Mutating a minibinder against a copper-binding four-helix bundle

The target, a four-helix bundle copper-binding protein from Pseudomonas: MNEEHRFQSCIAACSSCATACESCMAACLSEERAATLTRCIQLCRDCADICHSCASLMIRESEYASAMCHVCLVVCIDCGEECAVHGNNHCQECARACQLCAEECELMADWHGAAPLP

The starting binder: NEEENARASAELWALQRSARERLPESGSEADYREIIRELERFIRENPDFPNIELARRFLARVRASQRAARQ

Co-folded model of the target and the binder:
């Protein structure tokens, strides 16, 4: 897989994840038991902001895209794990998007060559 | 149901974390085989998990990593 294809795949995954996290946060706030979802809401907010910024920096080929992609990987793992424990459909969909985004960020860091995990 | 889906989803994320912690720098052949076996068991035991494709996708990545490590 060439570098340009991997870049485009990661941009798409980050953009989709940002959207899924925004939707999940909004849906969590509408739940009658929103207080039980406080950590999920906090992580979705952070994940959405970071994924959006990561996608933007990659699109512009910023010298800071690589560093942001590493941060994006970390937050997607944390957000995905938190969302995964909640049975709400929007949480499960967010966990799915976080997994795909984390995997794309790992592929950019070369799973085999470096410790791509934080 | 939603509770079973959450249980399966959380189990898959725990397996993924275990793989991320054990495999990249110091993963032995035994570590690869155990992670692969656990993922295969997860897939067999959770046929109705709506996001089962995520498990298959991750398993394929672990198998590819195992092949690369053998070289």
């Amino acid at each position: 897989m060439n570098e340009e294809h991997r870049f485009q795949s990661c941009i798409a995954a980050c953009s989709s994840c940002a959207t899924a996290c925004e939707s999940c946060m909004a849906a969590c706030l509408s739940e009658e038991r929103a207080a039980t979802l406080t950590r999920c809401i906090q992580l979705c907010r952070d994940c959405a902001d970071i994924c959006h910024s990561c996608a933007s920096l990659m699109i512009r080929e910023s010298e800071y895209a690589s560093a942001m992609c590493h941060v994006c990987l970390v937050v997607c793992i944390d957000c995905g794990e938190e969302c995964a424990v909640h049975g709400n459909n929007h949480c499960q969909e967010c966990a799915r998007a976080c997994q795909l985004c984390a995997e794309e960020c790992e592929l950019m860091a070369d799973w085999h060559g470096a410790a791509p995990l934080p | 149901n939603e509770e079973e889906n959450a249980r399966a989803s959380a189990e898959l994320w725990a397996l993924q974390r275990s793989a991320r912690e054990r495999l990249p720098e110091s993963g032995s052949e035994a570590d690869y085989r155990e992670i692969i076996r656990e993922l295969e068991r997860f897939i067999r035991e959770n046929p109705d998990f709506p996001n089962i494709e995520l498990a298959r996708r991750f398993l394929a990545r672990v198998r590819a990593s195992q092949r690369a490590a053998r070289q």

The site is a helical face of the target, where Ile77, Gly80 and Ala84 lie among acidic residues, with Arg96, Gln99 and Leu100 alongside. The binder covers it with helices 1 and 3 and a loop. Below, residues numbered 70 or higher are the target's, and all others are the binder's. All structures and binding effects come from computer modelling, and none is measured.

Variant 1. Trp13 to Leu is paired with Asn51 to Tyr. Trp13, in helix 1, rests on Ile77, Gly80, Glu81, Ala84, Cys98 and Gln99, while Asn51, in the loop, touches Arg96. Predicted binding is weaker, so the starting design stays. The binder adopts a different pose, with Leu13 against Ile77, Gln99, Ala102 and Glu103, and Tyr51 over by His70 and Trp111. Leucine may be too small for the space that glycine and alanine leave, though tyrosine could also drive the move.

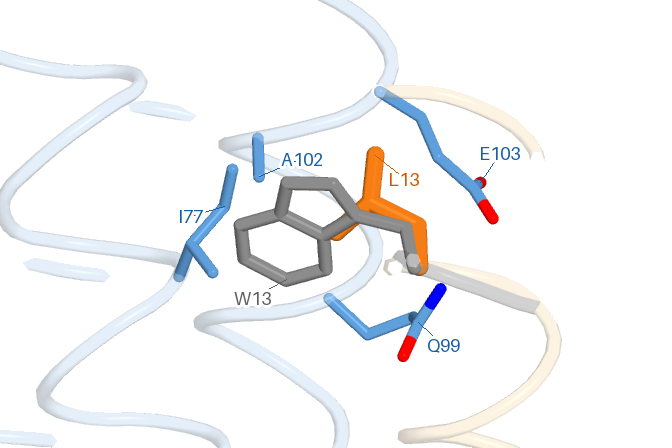
Trp13 to Leu near target Ile77, Gln99, Ala102 and Glu103, with the old binder laid onto the new pose (old side chain gray, new orange, target blue). Only one of the repeated predictions is pictured each time, with dashes for its possible hydrogen bonds; some don't hold up in repeat predictions, and the text doesn't count them.

Variant 2. Two loop residues change, Ser28 to Thr and Asn51 to Asp. Ser28 has no steady partner, and Asn51 lies against Arg96. Predicted binding is stronger, and this becomes the best design so far. Asp51 forms a salt bridge with Arg96, Ala10 now touches Val85, and Thr28 stays clear of the target. Aspartate adds a complementary charge in nearly asparagine's shape, a likely explanation, although the mutations are not separated.

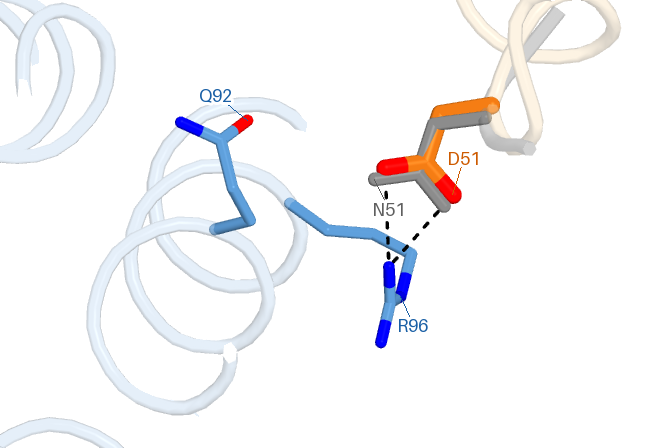
Asn51 to Asp, with target Gln92 and Arg96.

Variant 3. Ala6 to Leu accompanies Arg61 to His. Ala6, in helix 1, grazes Ala84 through Gly87 and Gln92; Arg61, in helix 3, touches Glu103 and pairs with Glu106. By the model, the variant is far less likely to bind, and it is dropped. No reliable pose emerges. Leucine may crowd the surface, and the short, mostly neutral histidine is a poor substitute in a salt bridge.

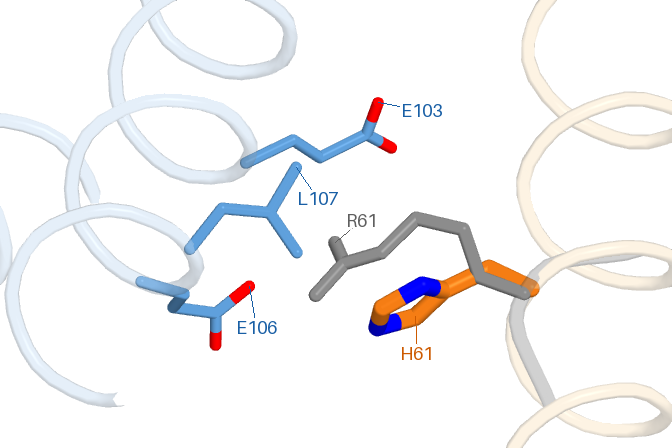
Arg61 to His, laid onto the earlier pose beside target Glu103, Glu106 and Leu107.

Variant 4. The mutations are Glu2 to Asn, Ala10 to Ile, Arg17 to His and Arg57 to Lys. In helix 1, Glu2 touches Gly87, Ala10 touches Val85, and Arg17 bridges Asp78 and Glu81. In helix 3, Arg57 lies on Leu100 and bridges Glu103 and Glu104. Predicted binding is much weaker, and variant 2 stands. The model cannot place this binder with confidence. Lost charge at position 17 or added bulk at 10 could each contribute.

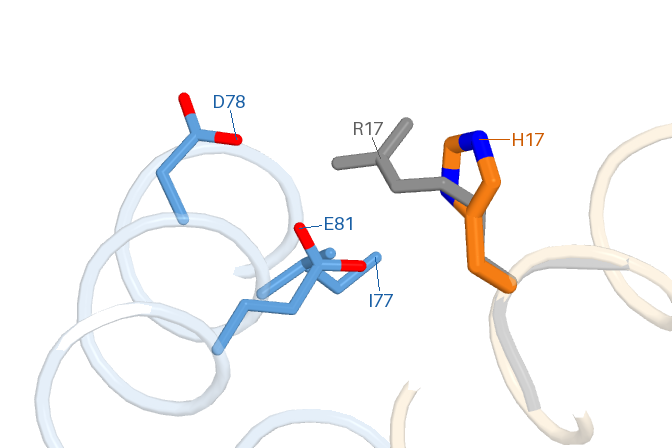
Arg17 to His, laid onto the earlier pose near target Ile77, Asp78 and Glu81.

Variant 5. Asp51 to Ser and Arg61 to Glu alter the residues paired with Arg96 and Glu106, respectively. Predicted binding weakens sharply, and neither is kept. Ser51 only brushes Arg96, Glu61 sits near the like charges of Glu103 and Glu106, and Arg20 loses its packing against Glu106. The pair apparently removes one attraction and turns another into repulsion.

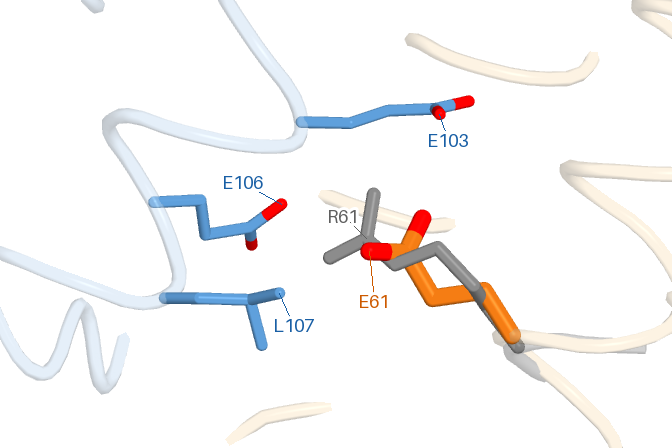
Arg61 to Glu, with target Glu103, Glu106 and Leu107.

Variant 6. This combines Arg20 to Met, Glu25 to Ser, Asp51 to Tyr and Arg57 to His. Arg20, in helix 1, lies on Ile77 and pairs with Glu106. Glu25 has no steady contact, while Asp51 and Arg57 make their salt bridges. The model finds binding far less likely, so the set is discarded. The pose is uncertain, plausibly because several charge pairs go at once.

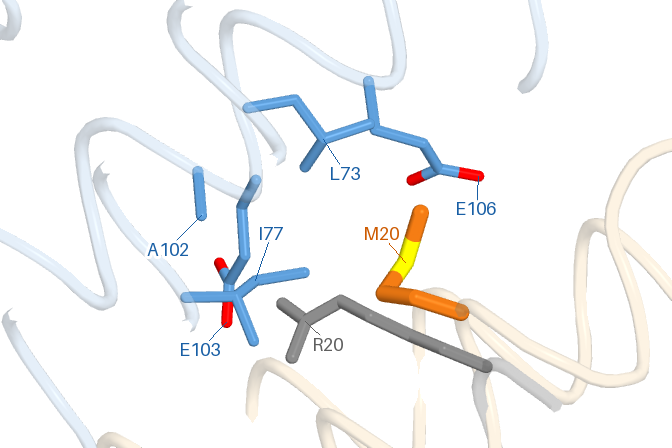
Arg20 to Met among target Leu73, Ile77, Ala102, Glu103 and Glu106.

Variant 7. Glu2 to Ala, Gln16 to Trp, Arg20 to Trp and Leu54 to Gln come together. Glu2 touches Gly87, Gln16 hydrogen-bonds to Gln99, and Arg20 pairs with Glu106. Leu54, in helix 3, covers Arg96, Gln99 and Leu100. Predicted binding is much weaker, leaving variant 2 in place. Trp16 meets Ile77 and Glu103, and Trp20 meets Leu73, Val74 and Ile77, but Gln54 retains only Gln99 and Ala2 scarcely reaches Gly87. The new aromatic packing seemingly cannot offset the lost polar bonds and helix 3 contacts.

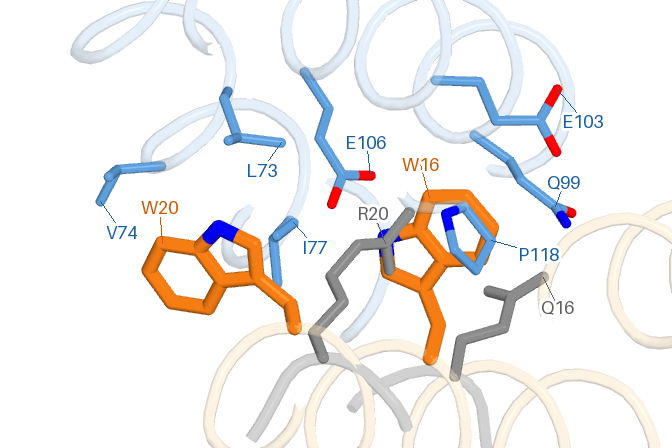
Arg20 to Trp and Gln16 to Trp, with target residues including Leu73, Val74, Ile77, Gln99 and Glu103.

Variant 8. Arg20 to Lys and Arg57 to Leu replace the partners of Glu106 and of Glu103 and Glu104. The variant is far less likely to bind, by the model, and is set aside. Lys20 still touches Ile77 but makes no salt bridge, and Leu57 hardly reaches Leu100 or Glu103. Arg61 gains contacts with the Glu103 backbone and Leu107. Arginine's reach and forked tip may matter here as well as its charge.

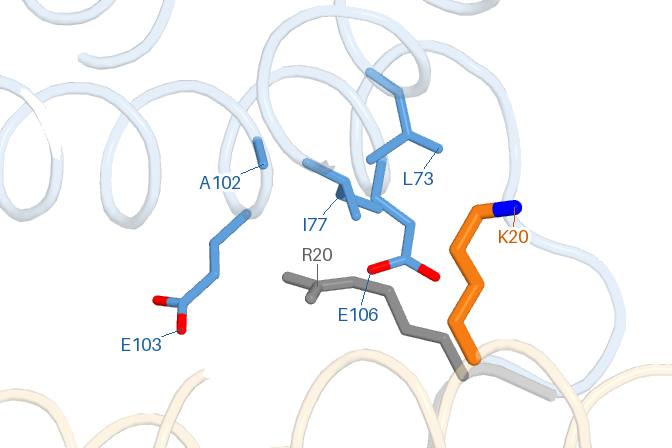
Arg20 to Lys, with target Leu73, Ile77, Ala102, Glu103 and Glu106.

Variant 9. The mutations are Ala6 to Glu, Arg17 to Glu, Asp51 to Pro and Leu54 to Ile. Ala6 sits near Gln92, Arg17 and Asp51 form salt bridges, and Leu54 covers Arg96, Gln99 and Leu100. Predicted binding falls steeply, and all four are dropped. No pose is convincing. Glu17 would face the acidic Asp78 and Glu81, and proline cannot pair with Arg96.

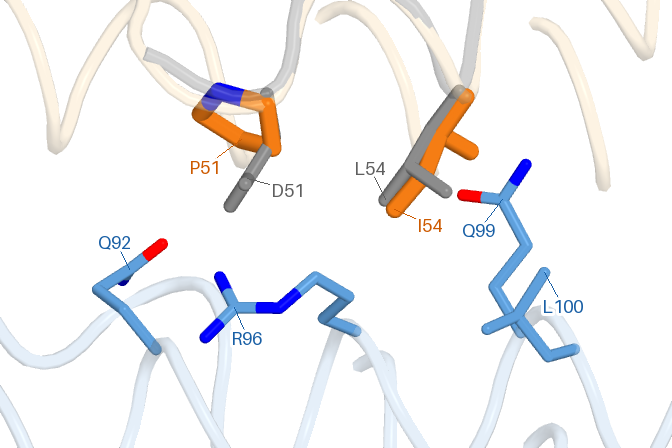
Leu54 to Ile and Asp51 to Pro, laid onto the earlier pose by target Gln92, Arg96, Gln99 and Leu100.

Variant 10. Trp13 to Ile changes the residue over Gly80 and Ala84, and Arg61 to Tyr changes a partner of Glu106. With predicted binding much weaker, neither is retained. The binder finds no settled placement. As in variant 1, an aliphatic side chain may fail to replace the broad indole ring, though a charge is lost too.

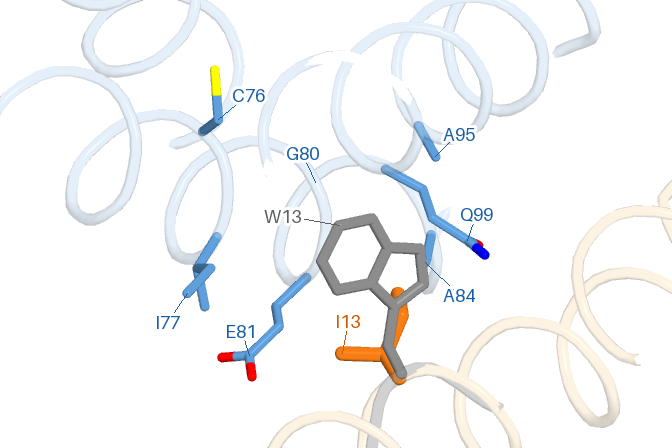
Trp13 to Ile, laid onto the earlier pose with target residues including Ile77, Gly80, Glu81, Ala84 and Gln99.

Variant 11. Ala6 to Val, facing Ala84 through Gly87, joins Arg57 to His, at the bridge to Glu103 and Glu104. By the model, binding becomes far less likely, and variant 2 remains. The pose is again unresolved. Branched valine suits helices less than alanine does, and histidine probably cannot sustain the salt bridges.

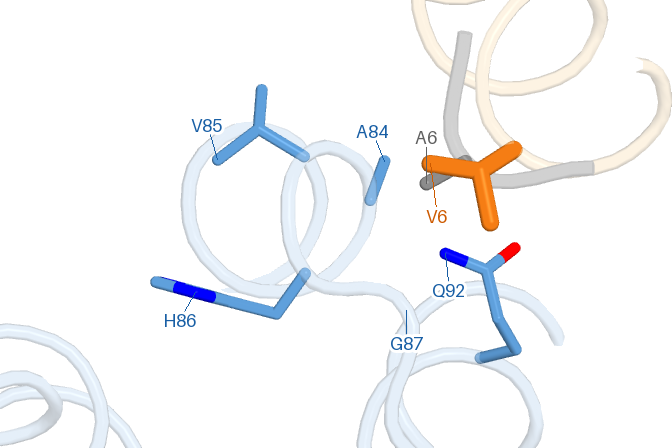
Ala6 to Val beside target Ala84, Val85, His86, Gly87 and Gln92.

Variant 12. Glu2 to Lys is made with Ser9 to Pro. Glu2 touches Gly87, while Ser9 lies on Ala84 and hydrogen-bonds to Gln92. Predicted binding is far weaker, and both are discarded. The model offers no dependable pose. Proline lacks the hydroxyl and may kink helix 1 just ahead of Trp13.

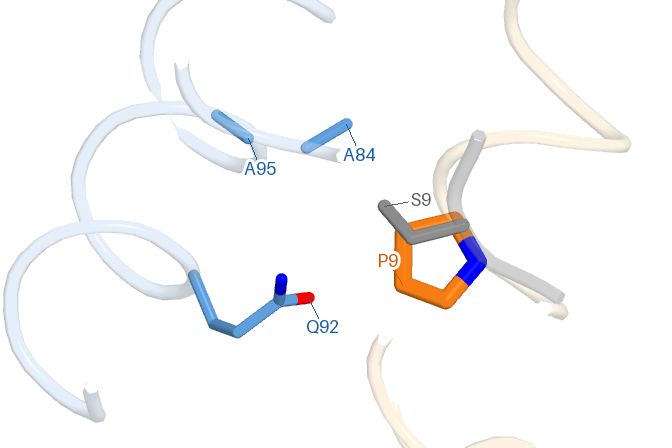
Ser9 to Pro, with target Ala84, Gln92 and Ala95.

Variant 13. This carries Glu2 to His, Arg17 to His, Asp51 to Glu and Arg61 to Lys. Glu2 meets Gly87, and the others pair with Asp78 and Glu81, Arg96, and Glu106, respectively. The model rates binding much less likely, so nothing is carried forward. No clear pose results. Positions 51 and 61 keep their charges, so altered geometry or the loss of Arg17 may be responsible.

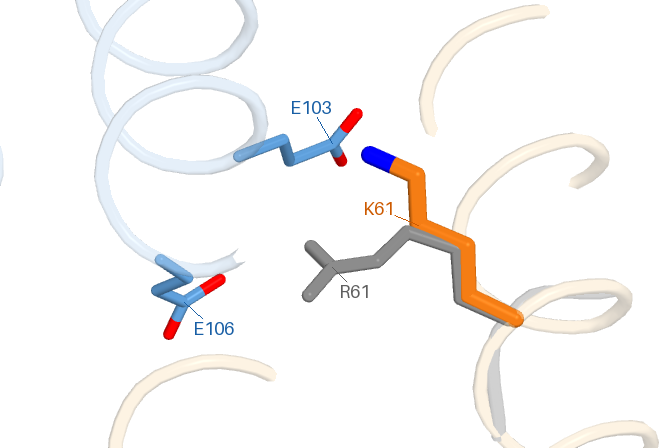
Arg61 to Lys, laid onto the earlier pose near target Glu103 and Glu106.

Variant 14. Ala6 to Arg is paired with Glu53 to Leu. Ala6 skims the target around Gly87, and Glu53, in helix 3, has no steady partner. Predicted binding drops greatly, and the pair is rejected. The placement is unreliable. Every larger residue tried at position 6 shares this result, suggesting limited room, though each comes with other mutations.

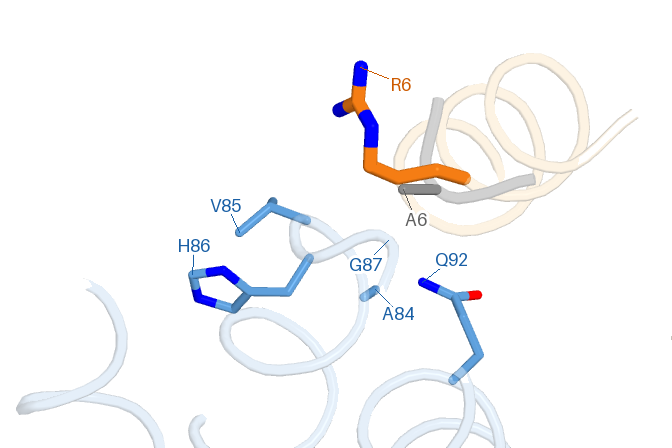
Ala6 to Arg facing target Ala84, Val85, His86, Gly87 and Gln92.

Variant 15. Glu2 to Gln and Pro24 to Ala both fall in helix 1. Glu2 touches Gly87, and Pro24 makes no steady contact. The variant is more likely to bind, by the model, and becomes the best design so far. Gln2 keeps Gly87 and adds a hydrogen bond to Asn89, Ala24 brushes Pro118, and Gln16 loses its packing on Gln99. A neutral amide may suit this acidic target, and alanine may steady the helix.

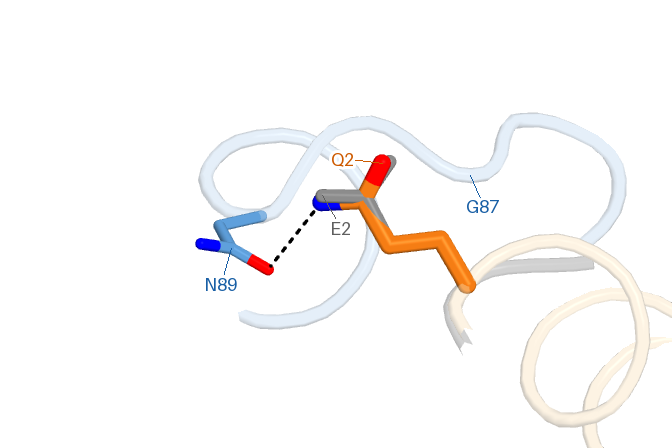
Glu2 to Gln, with target Gly87 and Asn89.

Variant 16. The mutations are Glu4 to Ala, Arg33 to Glu, Phe49 to Trp and Leu54 to Phe. Only Leu54 steadily contacts the target, now at Arg96 and Gln99. Predicted binding is stronger, and all four are kept. Phe54 covers Arg96, Gln99 and Leu100, while the other three remain unengaged. Trp13 gains a hydrogen bond to the Gly80 backbone, Ala10 meets Ala84 and Arg61 meets Leu107, but Ser9 loses its contacts and Gln2 leaves Gly87. The wider ring plausibly improves packing, though indirect effects of the other mutations remain possible.

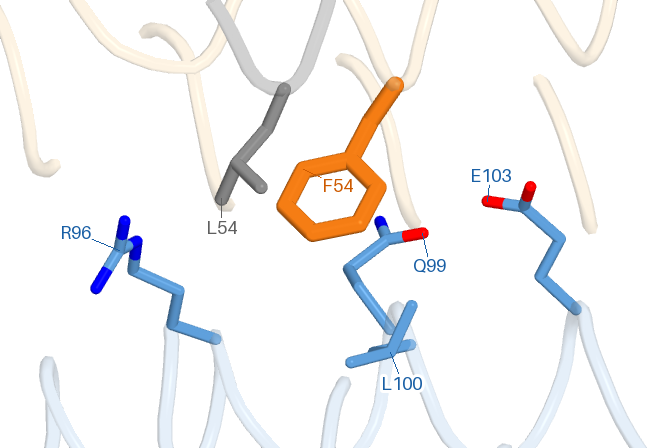
Leu54 to Phe, with target Arg96, Gln99, Leu100 and Glu103.

The best design overall combines the mutations of variants 2, 15 and 16. Its modelled interface is confident, and its predicted binding is far stronger than at the start.

The final sequence: NQEANARASAELWALQRSARERLAESGTEADYEEIIRELERFIRENPDWPDIEFARRFLARVRASQRAARQ

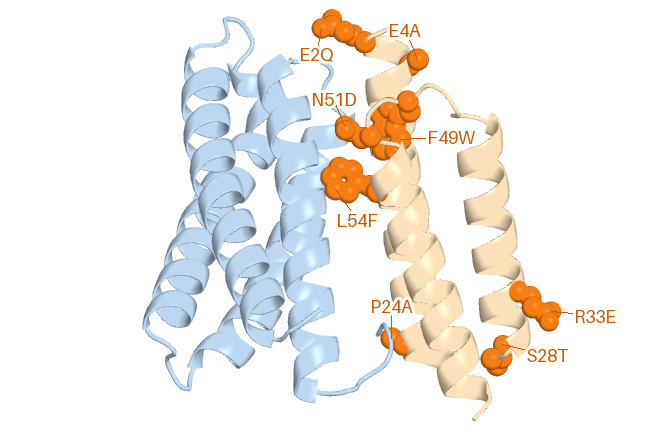
The final complex, with the target pale blue, the binder pale orange and side chains that differ from the start as orange spheres.

For this target, the predictions favor tryptophan at binder position 13, over Gly80 and Ala84, and a large hydrophobic residue such as Phe54 across Arg96, Gln99 and Leu100. Around these they favor matched charges: Arg17 for Asp78 and Glu81, Arg57 for Glu103, Arg20 and Arg61 for Glu106, and Asp51 for Arg96. Glutamines at 2 and 16 supply hydrogen bonds to Asn89 and Gln99. Because mutations always come in groups, each preference is an inference. The predictions argue against bulk at positions 6 and 10, proline within helix 1, acids facing the target's acidic residues, and replacement of the interface arginines, even by lysine.